Designing a minibinder for a hemerythrin HHE cation-binding protein

The target is a hemerythrin HHE cation-binding protein from Gammaproteobacteria, and the sequence used here may be one domain of it.

Target sequence: MTTILDFMTEKHRACDDAFAAAEEAVSLNEWQTATEQWRLFSDELKSHLEMEELVLFPRFEEATGNSNGPTNMMRMEHQQMLALSHQIESALSAEQDEEFLGLSETLMVLMQQHNMKEEQVLYPMADQSIPQAGETIEAMNKI

Starting minibinder, 72 residues: RFRFRLPFPEDSPLYRSLELLVDADERGGGDDRDLRRVYERAYDRLPPDERRIIDPFAELFFGLDFRPRRRR

This is the structural model for those sequences.
């Protein structure tokens, strides 16, 4: 049976793969490929953040009684990730490889720290706390 | 009252350490000195696999990153 941890960790890896492919393309000055891979990353990231903010976090808050703690921190970090993503998109359209790679390094560190908190703590807690995890996964898939 | 559930035995060193941290946070009323002391002692007692969980837990639930200050 698929868990929230397994489902969401796979989504993190998909984001990571597209992100790494975009960085590699920029380092090779392959700007069409970089744009295509960045679009895949951005679409995957947006889908992932919406799954969390519209479905997973509200259900976690209800199940645990905690609405002002870890999920609020994660929402704030989502905003930081989106703000960095917009800056990177500007560097990408301008084909500014040094600016892209500097900003993408910052986003990579932010995502790695963010994902570690979710994978090591938040998602396992969600699997232990939210009744009928399969229903929550189905709801996230419909977004 | 917030309760946390993780896929570990409730009598494990990790669970005991997390409970002590939550108790210290509730007693401290926003002062993190007791919380840091409990964290550092708990960290020293944990197996390596559990040490990697306590840091993200502390950040998520207390908003504190103890890692830079651990090296005294």
């Amino acid at each position: 049976m698929t868990t929230i941890l397994d489902f969401m960790t796979e989504k993190h890896r998909a984001c990571d793969d597209a992100f790494a492919a975009a960085e590699e393309a920029v380092s090779l000055n392959e700007w069409q490929t970089a744009t295509e891979q960045w679009r895949l990353f951005s679409d995957e990231l947006k889908s992932h953040l919406e799954m969390e903010e519209l479905v997973l976090f509200p259900r976690f808050e209800e199940a645990t009684g905690n609405s002002n703690g870890p999920t609020n921190m994660m929402r704030m970090e989502h905003q930081q990730m989106l703000a960095l993503s917009h800056q990177i998109e500007s560097a990408l359209s301008a084909e500014q490889d040094e600016e892209f790679l500097g900003l993408s390094e910052t986003l990579m560190v932010l995502m790695q720290q963010h994902n570690m908190k979710e994978e090591q703590v938040l998602y396992p807690m969600a699997d232990q706390s939210i009744p009928q995890a399969g229903e929550t996964i189905e709801a996230m898939n419909k977004i | 009252r917030f309760r946390f559930r993780l896929p570990f035995p409730e009598d494990s060193p990790l669970y005991r350490s997390l409970e002590l941290l939550v108790d210290a946070d509730e007693r401290g009323g926003g002062d993190d000195r007791d919380l840091r002391r409990v964290y550092e002692r708990a960290y020293d007692r944990l197996p390596p696999d559990e040490r990697r969980i306590i840091d993200p837990f502390a950040e998520l639930f207390f908003g504190l990153d103890f890692r830079p200050r651990r090296r005294r």

The site on the target is mostly helical. Phe60, Pro70, Met73, Met74, Met116, Val121, Pro124 and Met125 offer a nonpolar surface, accompanied by polar residues such as Thr64, Gln120, Gln128 and the loop residue Asn66, and by the charged Glu77 and Lys117. The starting binder meets this site with its N-terminal loop and its third helix. All structures and binding effects described here come from computational prediction, and none from a laboratory measurement.

What happens with the mutations F4Y, D32L and R69E? The binder's Phe4, in the N-terminal loop, rests on target Met125, while its Asp32 in helix 2 and Arg69 in the tail have no lasting contact with the target.

Prediction: Binding is expected to diminish greatly, and the design has no reliable placement on the target. Contacts cannot tell us whether the added hydroxyl or the altered charges are responsible.

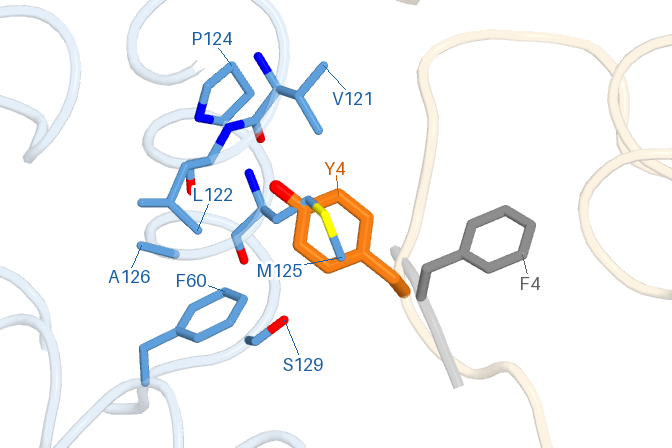
F4Y is shown near target Phe60, Pro124 and Met125, with the old side chain gray, the new one orange and the target's residues blue. Dashes in these pictures mark polar contacts in a single prediction; the text goes by what most predictions agree on, which may be fewer bonds.

How does the starting design respond to L6P, P7L and F61Y? In the binder's loop, Leu6 touches target Met125 and Pro7 touches Pro124 and Gln128. Its Phe61, in helix 3, lies against target Pro70 and Met125.

Prediction: Modelled binding diminishes sharply, leaving no trustworthy arrangement of the complex. Moving a proline may reshape the loop, and a hydroxyl at position 61 may suit its nonpolar neighbours poorly.

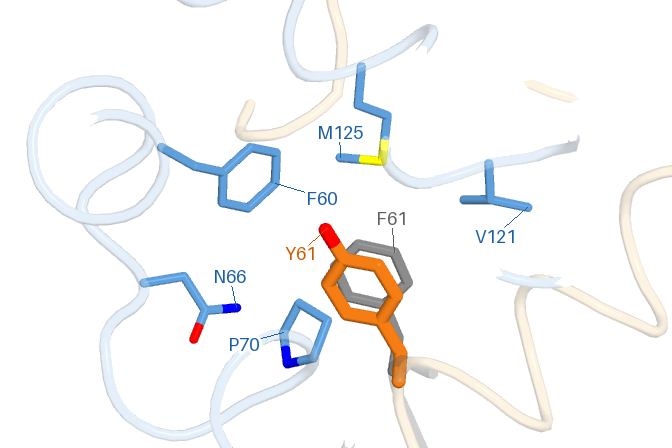
F61Y is shown with target Phe60, Pro70 and Met125.

What about F2S, L6M and F57L? The binder's loop residue Phe2 lies on target Thr64, Asn66 and Met125, and its Leu6 also meets Met125. Its Phe57, in helix 3, touches target Val121.

Prediction: These mutations are predicted to diminish binding. Met6 and Leu57 keep their predecessors' partners, but Ser2 holds no stable contact, and Pro7 trades target Gln128 for Met125. Losing one or both aromatic rings is a plausible cause.

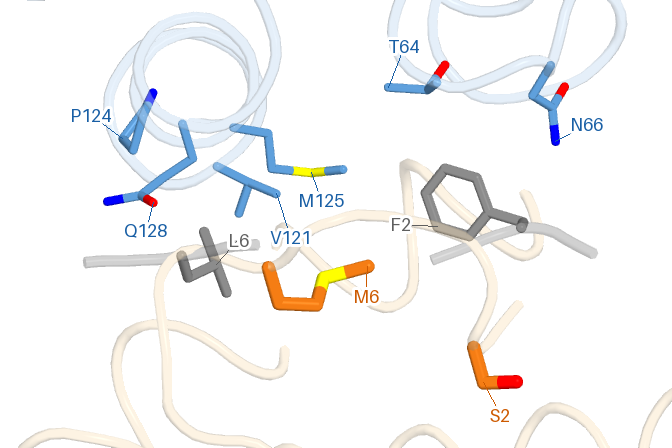
L6M and F2S appear beside target Thr64, Asn66 and Met125.

What follows from F57H, L60F and F61E, all in helix 3? The binder's Leu60 nestles among target Pro70, Met74, Lys117, Val121 and Leu122, while its Phe57 covers Val121 and its Phe61 covers Pro70 and Met125.

Prediction: Computed binding is much diminished, and no dependable complex emerges. Burying a charged glutamate against nonpolar groups is probably costly, though the other mutations may contribute. The starting design remains the best design so far.

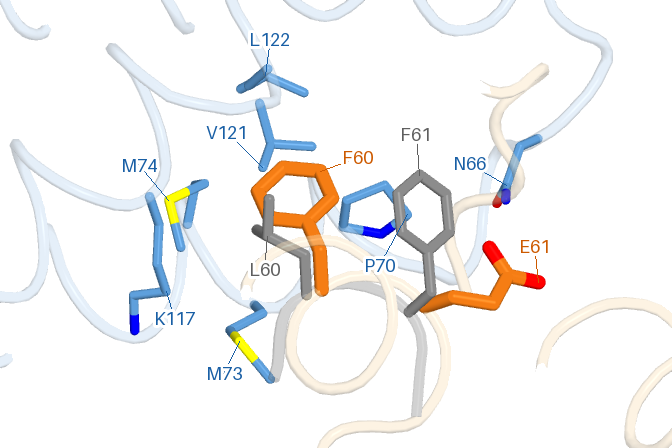
L60F and F61E are drawn among target Pro70, Met74, Lys117 and Val121.

How do F4Y, F8W and P56I affect the design? The binder's Phe4 touches target Met125, and its loop residue Phe8 has no regular partner. Its Pro56, in helix 3, meets target Lys117, Gln120 and Val121.

Prediction: The combination is predicted to boost binding. Tyr4 keeps target Met125, adds Thr64 and hydrogen-bonds to Asn66. Trp8 reaches target Val121, and Ile56 adds Met116 to the proline's partners. Elsewhere in the binder, Arg52 gains target Met116, Pro7 swaps Gln128 for Met125, Leu6 leaves Met125 and Phe57 leaves Val121. The larger side chains likely cover the site more fully, although none can be credited alone. All three are carried forward in the best design so far.

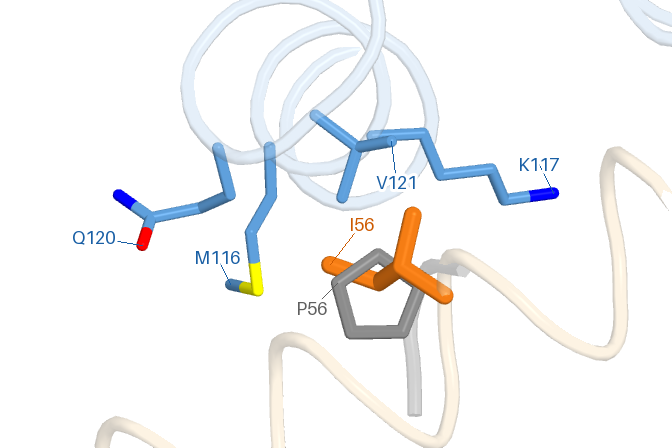
P56I is shown with target Met116, Lys117, Gln120 and Val121.

What if this new design receives R3Q and Y4G? The backbone of the binder's loop residue Arg3 hydrogen-bonds to that of target Thr64, and its Tyr4 engages target Thr64, Asn66 and Met125.

Prediction: Expected binding is about the same, and the mutations are not kept. Gln3 only grazes target Thr64 and Gly65, as Gly4 does Ser129. The thinner contacts do not explain this tolerance, which suggests that Tyr4 is dispensable here.

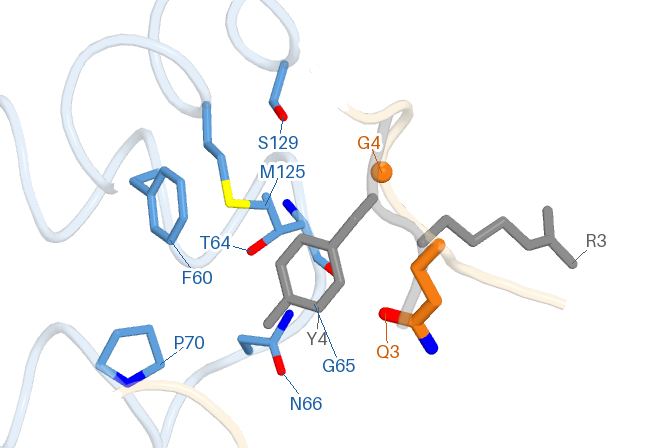
Y4G and R3Q appear with target Thr64, Gly65, Asn66 and Met125.

Where do P7K, I56M and F57W lead? In the best design so far, Pro7 lies on target Pro124 and Met125, Ile56 spans target Met116, Lys117, Gln120 and Val121, and Phe57 now touches target Met125.

Prediction: They greatly diminish modelled binding, and the binder's position becomes uncertain. Lysine may loosen a loop that proline held rigid, and tryptophan may be too bulky at position 57.

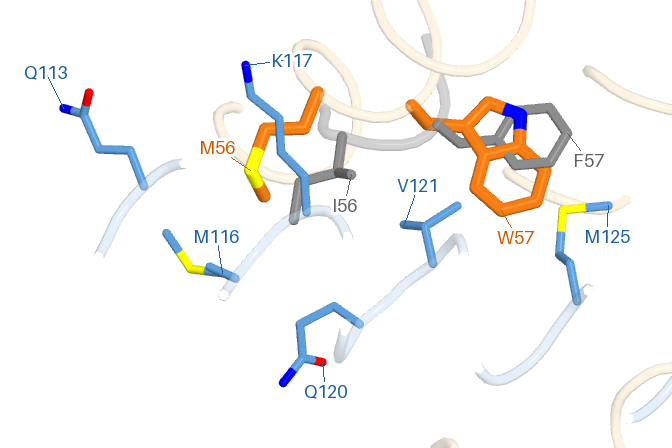
I56M and F57W are drawn near target Met116, Val121 and Met125.

What is the effect of E59S and L60V in helix 3? The binder's Glu59 touches target Met73 and forms a salt bridge with Lys117, but sits near the like charge of Glu77. Its Leu60 contacts target Pro70, Lys117 and Val121.

Prediction: Binding is predicted to diminish. Ser59 merely brushes target Met73 and Lys117, and Val60 exchanges target Val121 for Met73. The lost salt bridge or valine's shorter reach may outweigh the new packing of Tyr4 on target Asn66 and Trp8 on target Met125.

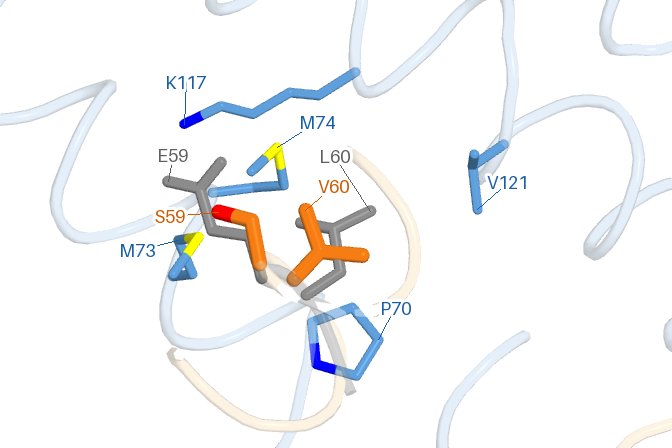
L60V and E59S are shown with target Pro70, Met73, Lys117 and Val121.

How do E59T, L60N and F61M fare? The binder's Glu59 pairs with target Lys117, its Leu60 covers Pro70, Lys117 and Val121, and its Phe61 sits against the target's Phe60, Pro70 and Met125.

Prediction: Computed binding diminishes steeply, with no convincing bound structure. A polar amide at position 60 and a flexible chain in place of the ring at 61 probably match this greasy patch badly.

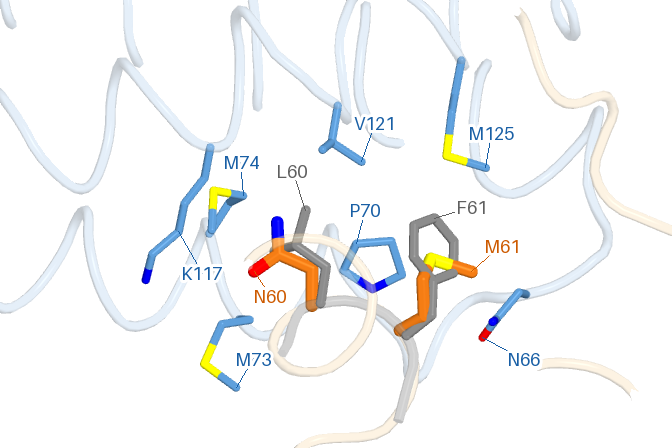
L60N and F61M appear among target Pro70, Met74, Val121 and Met125.

What do R5S and L60Y do? The binder's loop residue Arg5 leans on target Gln128, and its Leu60 lies on target Pro70, Lys117 and Val121.

Prediction: Modelled binding is essentially unchanged, so neither is adopted. Ser5 skims target Gln128 and Ser129. Tyr60 keeps leucine's partners, adds target Met74 and Leu122, and hydrogen-bonds to the Lys117 backbone. Meanwhile Ile56 loses target Met116, and Glu59 no longer presses on target Lys117 or sits near Glu77. Position 60 seems to have room for a ring, with gains and losses perhaps cancelling.

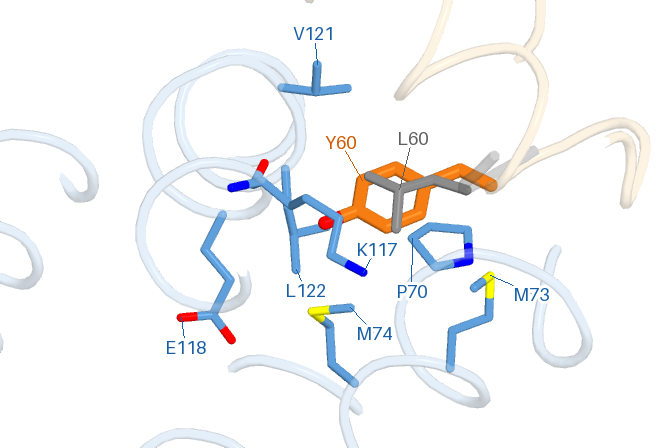
L60Y is drawn with target Pro70, Met74, Lys117, Val121 and Leu122.

What comes of R5K and F57M? The binder's Arg5 touches target Gln128, and its Phe57 touches target Met125.

Prediction: The pair is expected to diminish binding. Lys5 retains target Gln128, and Met57 meets both Val121 and Met125, so the contacts offer no clear explanation. A rigid ring at position 57 may support the interface better than a flexible chain.

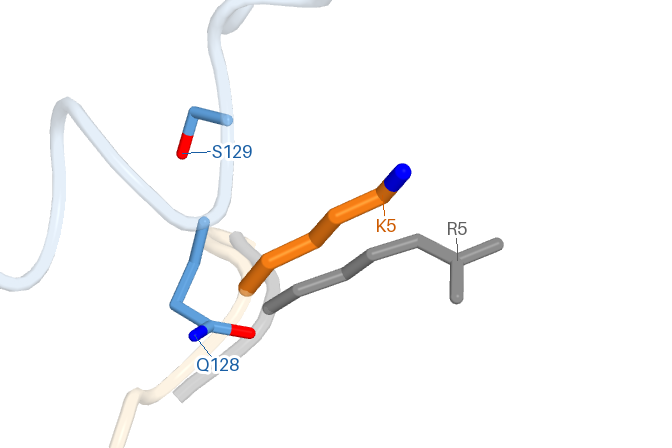
R5K is shown beside target Gln128 and Ser129.

How does helix 3 take F57L and F61M? Both binder phenylalanines contact target Met125, and Phe61 also meets the target's Phe60 and Pro70.

Prediction: Predicted binding is greatly diminished. Leu57 touches target Val121 instead of Met125, Met61 hardly reaches Pro70 and Met125, and the binder's Pro7 shifts from Met125 to Gln128. Packing around Met125 thins although both replacements are nonpolar, which suggests that shape matters as well as hydrophobicity.

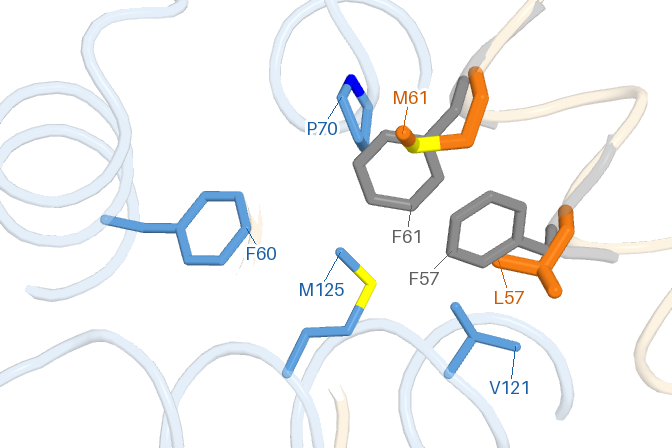
F61M and F57L appear with target Phe60, Pro70, Val121 and Met125.

What results from P7A and L60A? The binder's Pro7 rests on target Pro124 and Met125, and its Leu60 on target Pro70, Lys117 and Val121.

Prediction: These are predicted to diminish binding severely, and the binder finds no clear position. Alanine probably leaves space unfilled at position 60, and it lacks proline's stiffening effect on the loop.

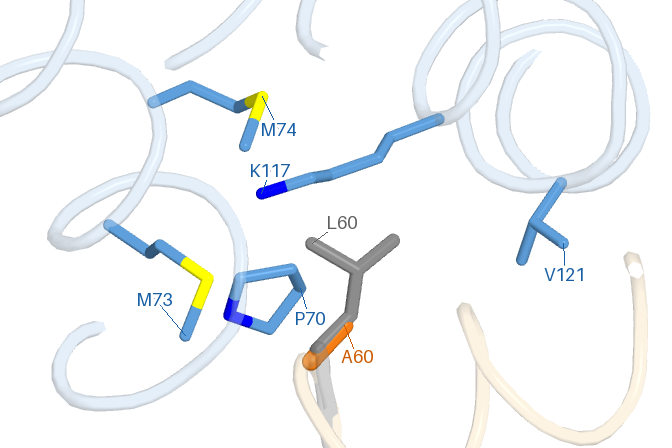
L60A is drawn among target Pro70, Lys117 and Val121.

What changes with W8N, I56Q and F61V? The binder's Trp8 and Ile56 share target Val121, with Ile56 also reaching Met116, Lys117 and Gln120. Its Phe61 covers target Phe60, Pro70 and Met125.

Prediction: Expected binding diminishes by a wide margin, and no credible complex is found. Two polar amides and a small valine likely remove too much nonpolar surface.

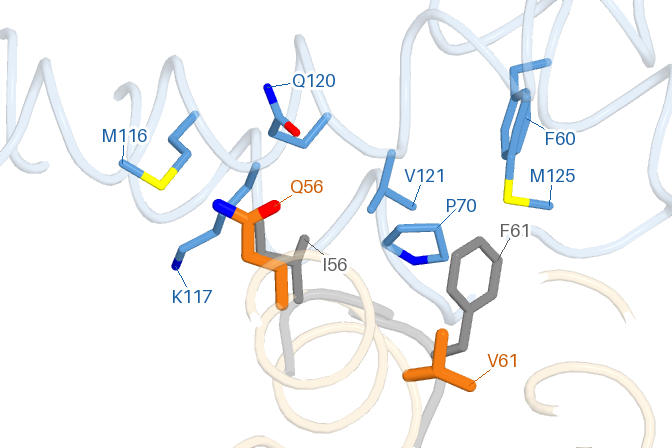
I56Q and F61V are shown near target Pro70, Met116, Val121 and Met125.

What happens with P47S and R52I? The binder's Pro47, in a loop before helix 3, has no persistent target contact, while its Arg52, within that helix, touches target Met116.

Prediction: Together they boost computed binding, and both join the best design so far. Neither new residue holds a target contact, but Trp8 gains target Met125. The benefit may be indirect, perhaps through the way helix 3 sits.

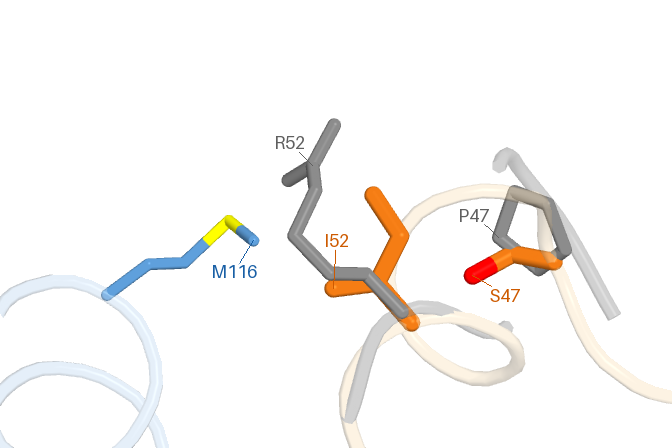
R52I and P47S appear with target Met116.

How does that design respond to V22I and D34A? The binder's Val22 is in helix 1 and its Asp34 in helix 2, and neither consistently touches the target.

Prediction: A boost in binding is predicted, and both mutations are kept. The new residues also stay off the target, yet Phe2 now lies against target Gly65 and Asn66, and Arg3 hydrogen-bonds to the backbone of target Glu62. Alanine favours helices more than aspartate does, and isoleucine adds nonpolar bulk, so a steadier fold might present the loop better.

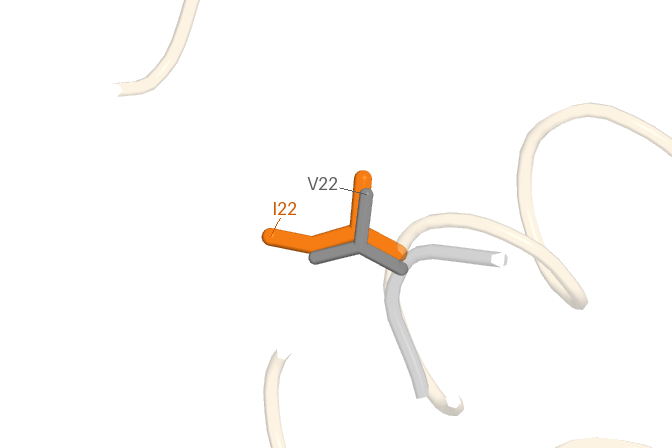
V22I is shown, with no target residue near enough to draw.

This design is the best overall, carrying F4Y, F8W, V22I, D34A, P47S, R52I and P56I. It is predicted to bind far better than the start, and its interface is modelled with confidence.

Final sequence: RFRYRLPWPEDSPLYRSLELLIDADERGGGDDRALRRVYERAYDRLSPDERIIIDIFAELFFGLDFRPRRRR

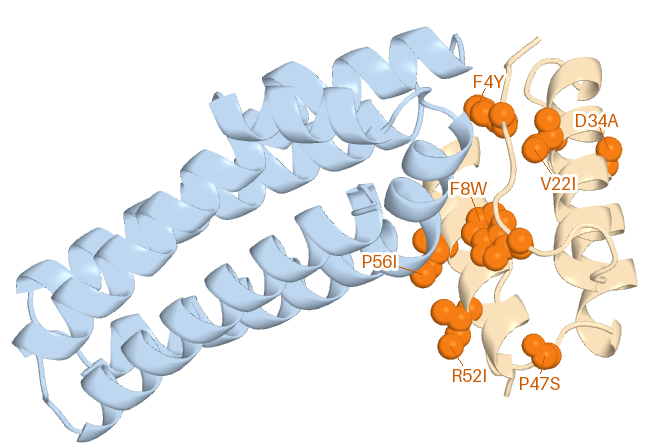
The whole final complex is shown with the target pale blue, the binder pale orange and the side chains that differ from the start as orange spheres.

For this target, the predictions favour large nonpolar side chains over its Pro70, Val121 and Met125. In the binder's helix 3, that means isoleucine at 56, phenylalanine at 57 and 61, and leucine or possibly tyrosine at 60, with Glu59 available to pair with target Lys117. In the binder's loop, they favour Pro7 and aromatic residues at 2 and 8, while positions 3 to 5 appear more forgiving. Mutations away from the interface can also help.

The predictions argue against small or amide side chains at 60 and against replacing Pro7, Phe57 or Phe61. Every design that did so fared worse, although each carried several mutations, so these preferences remain inferences.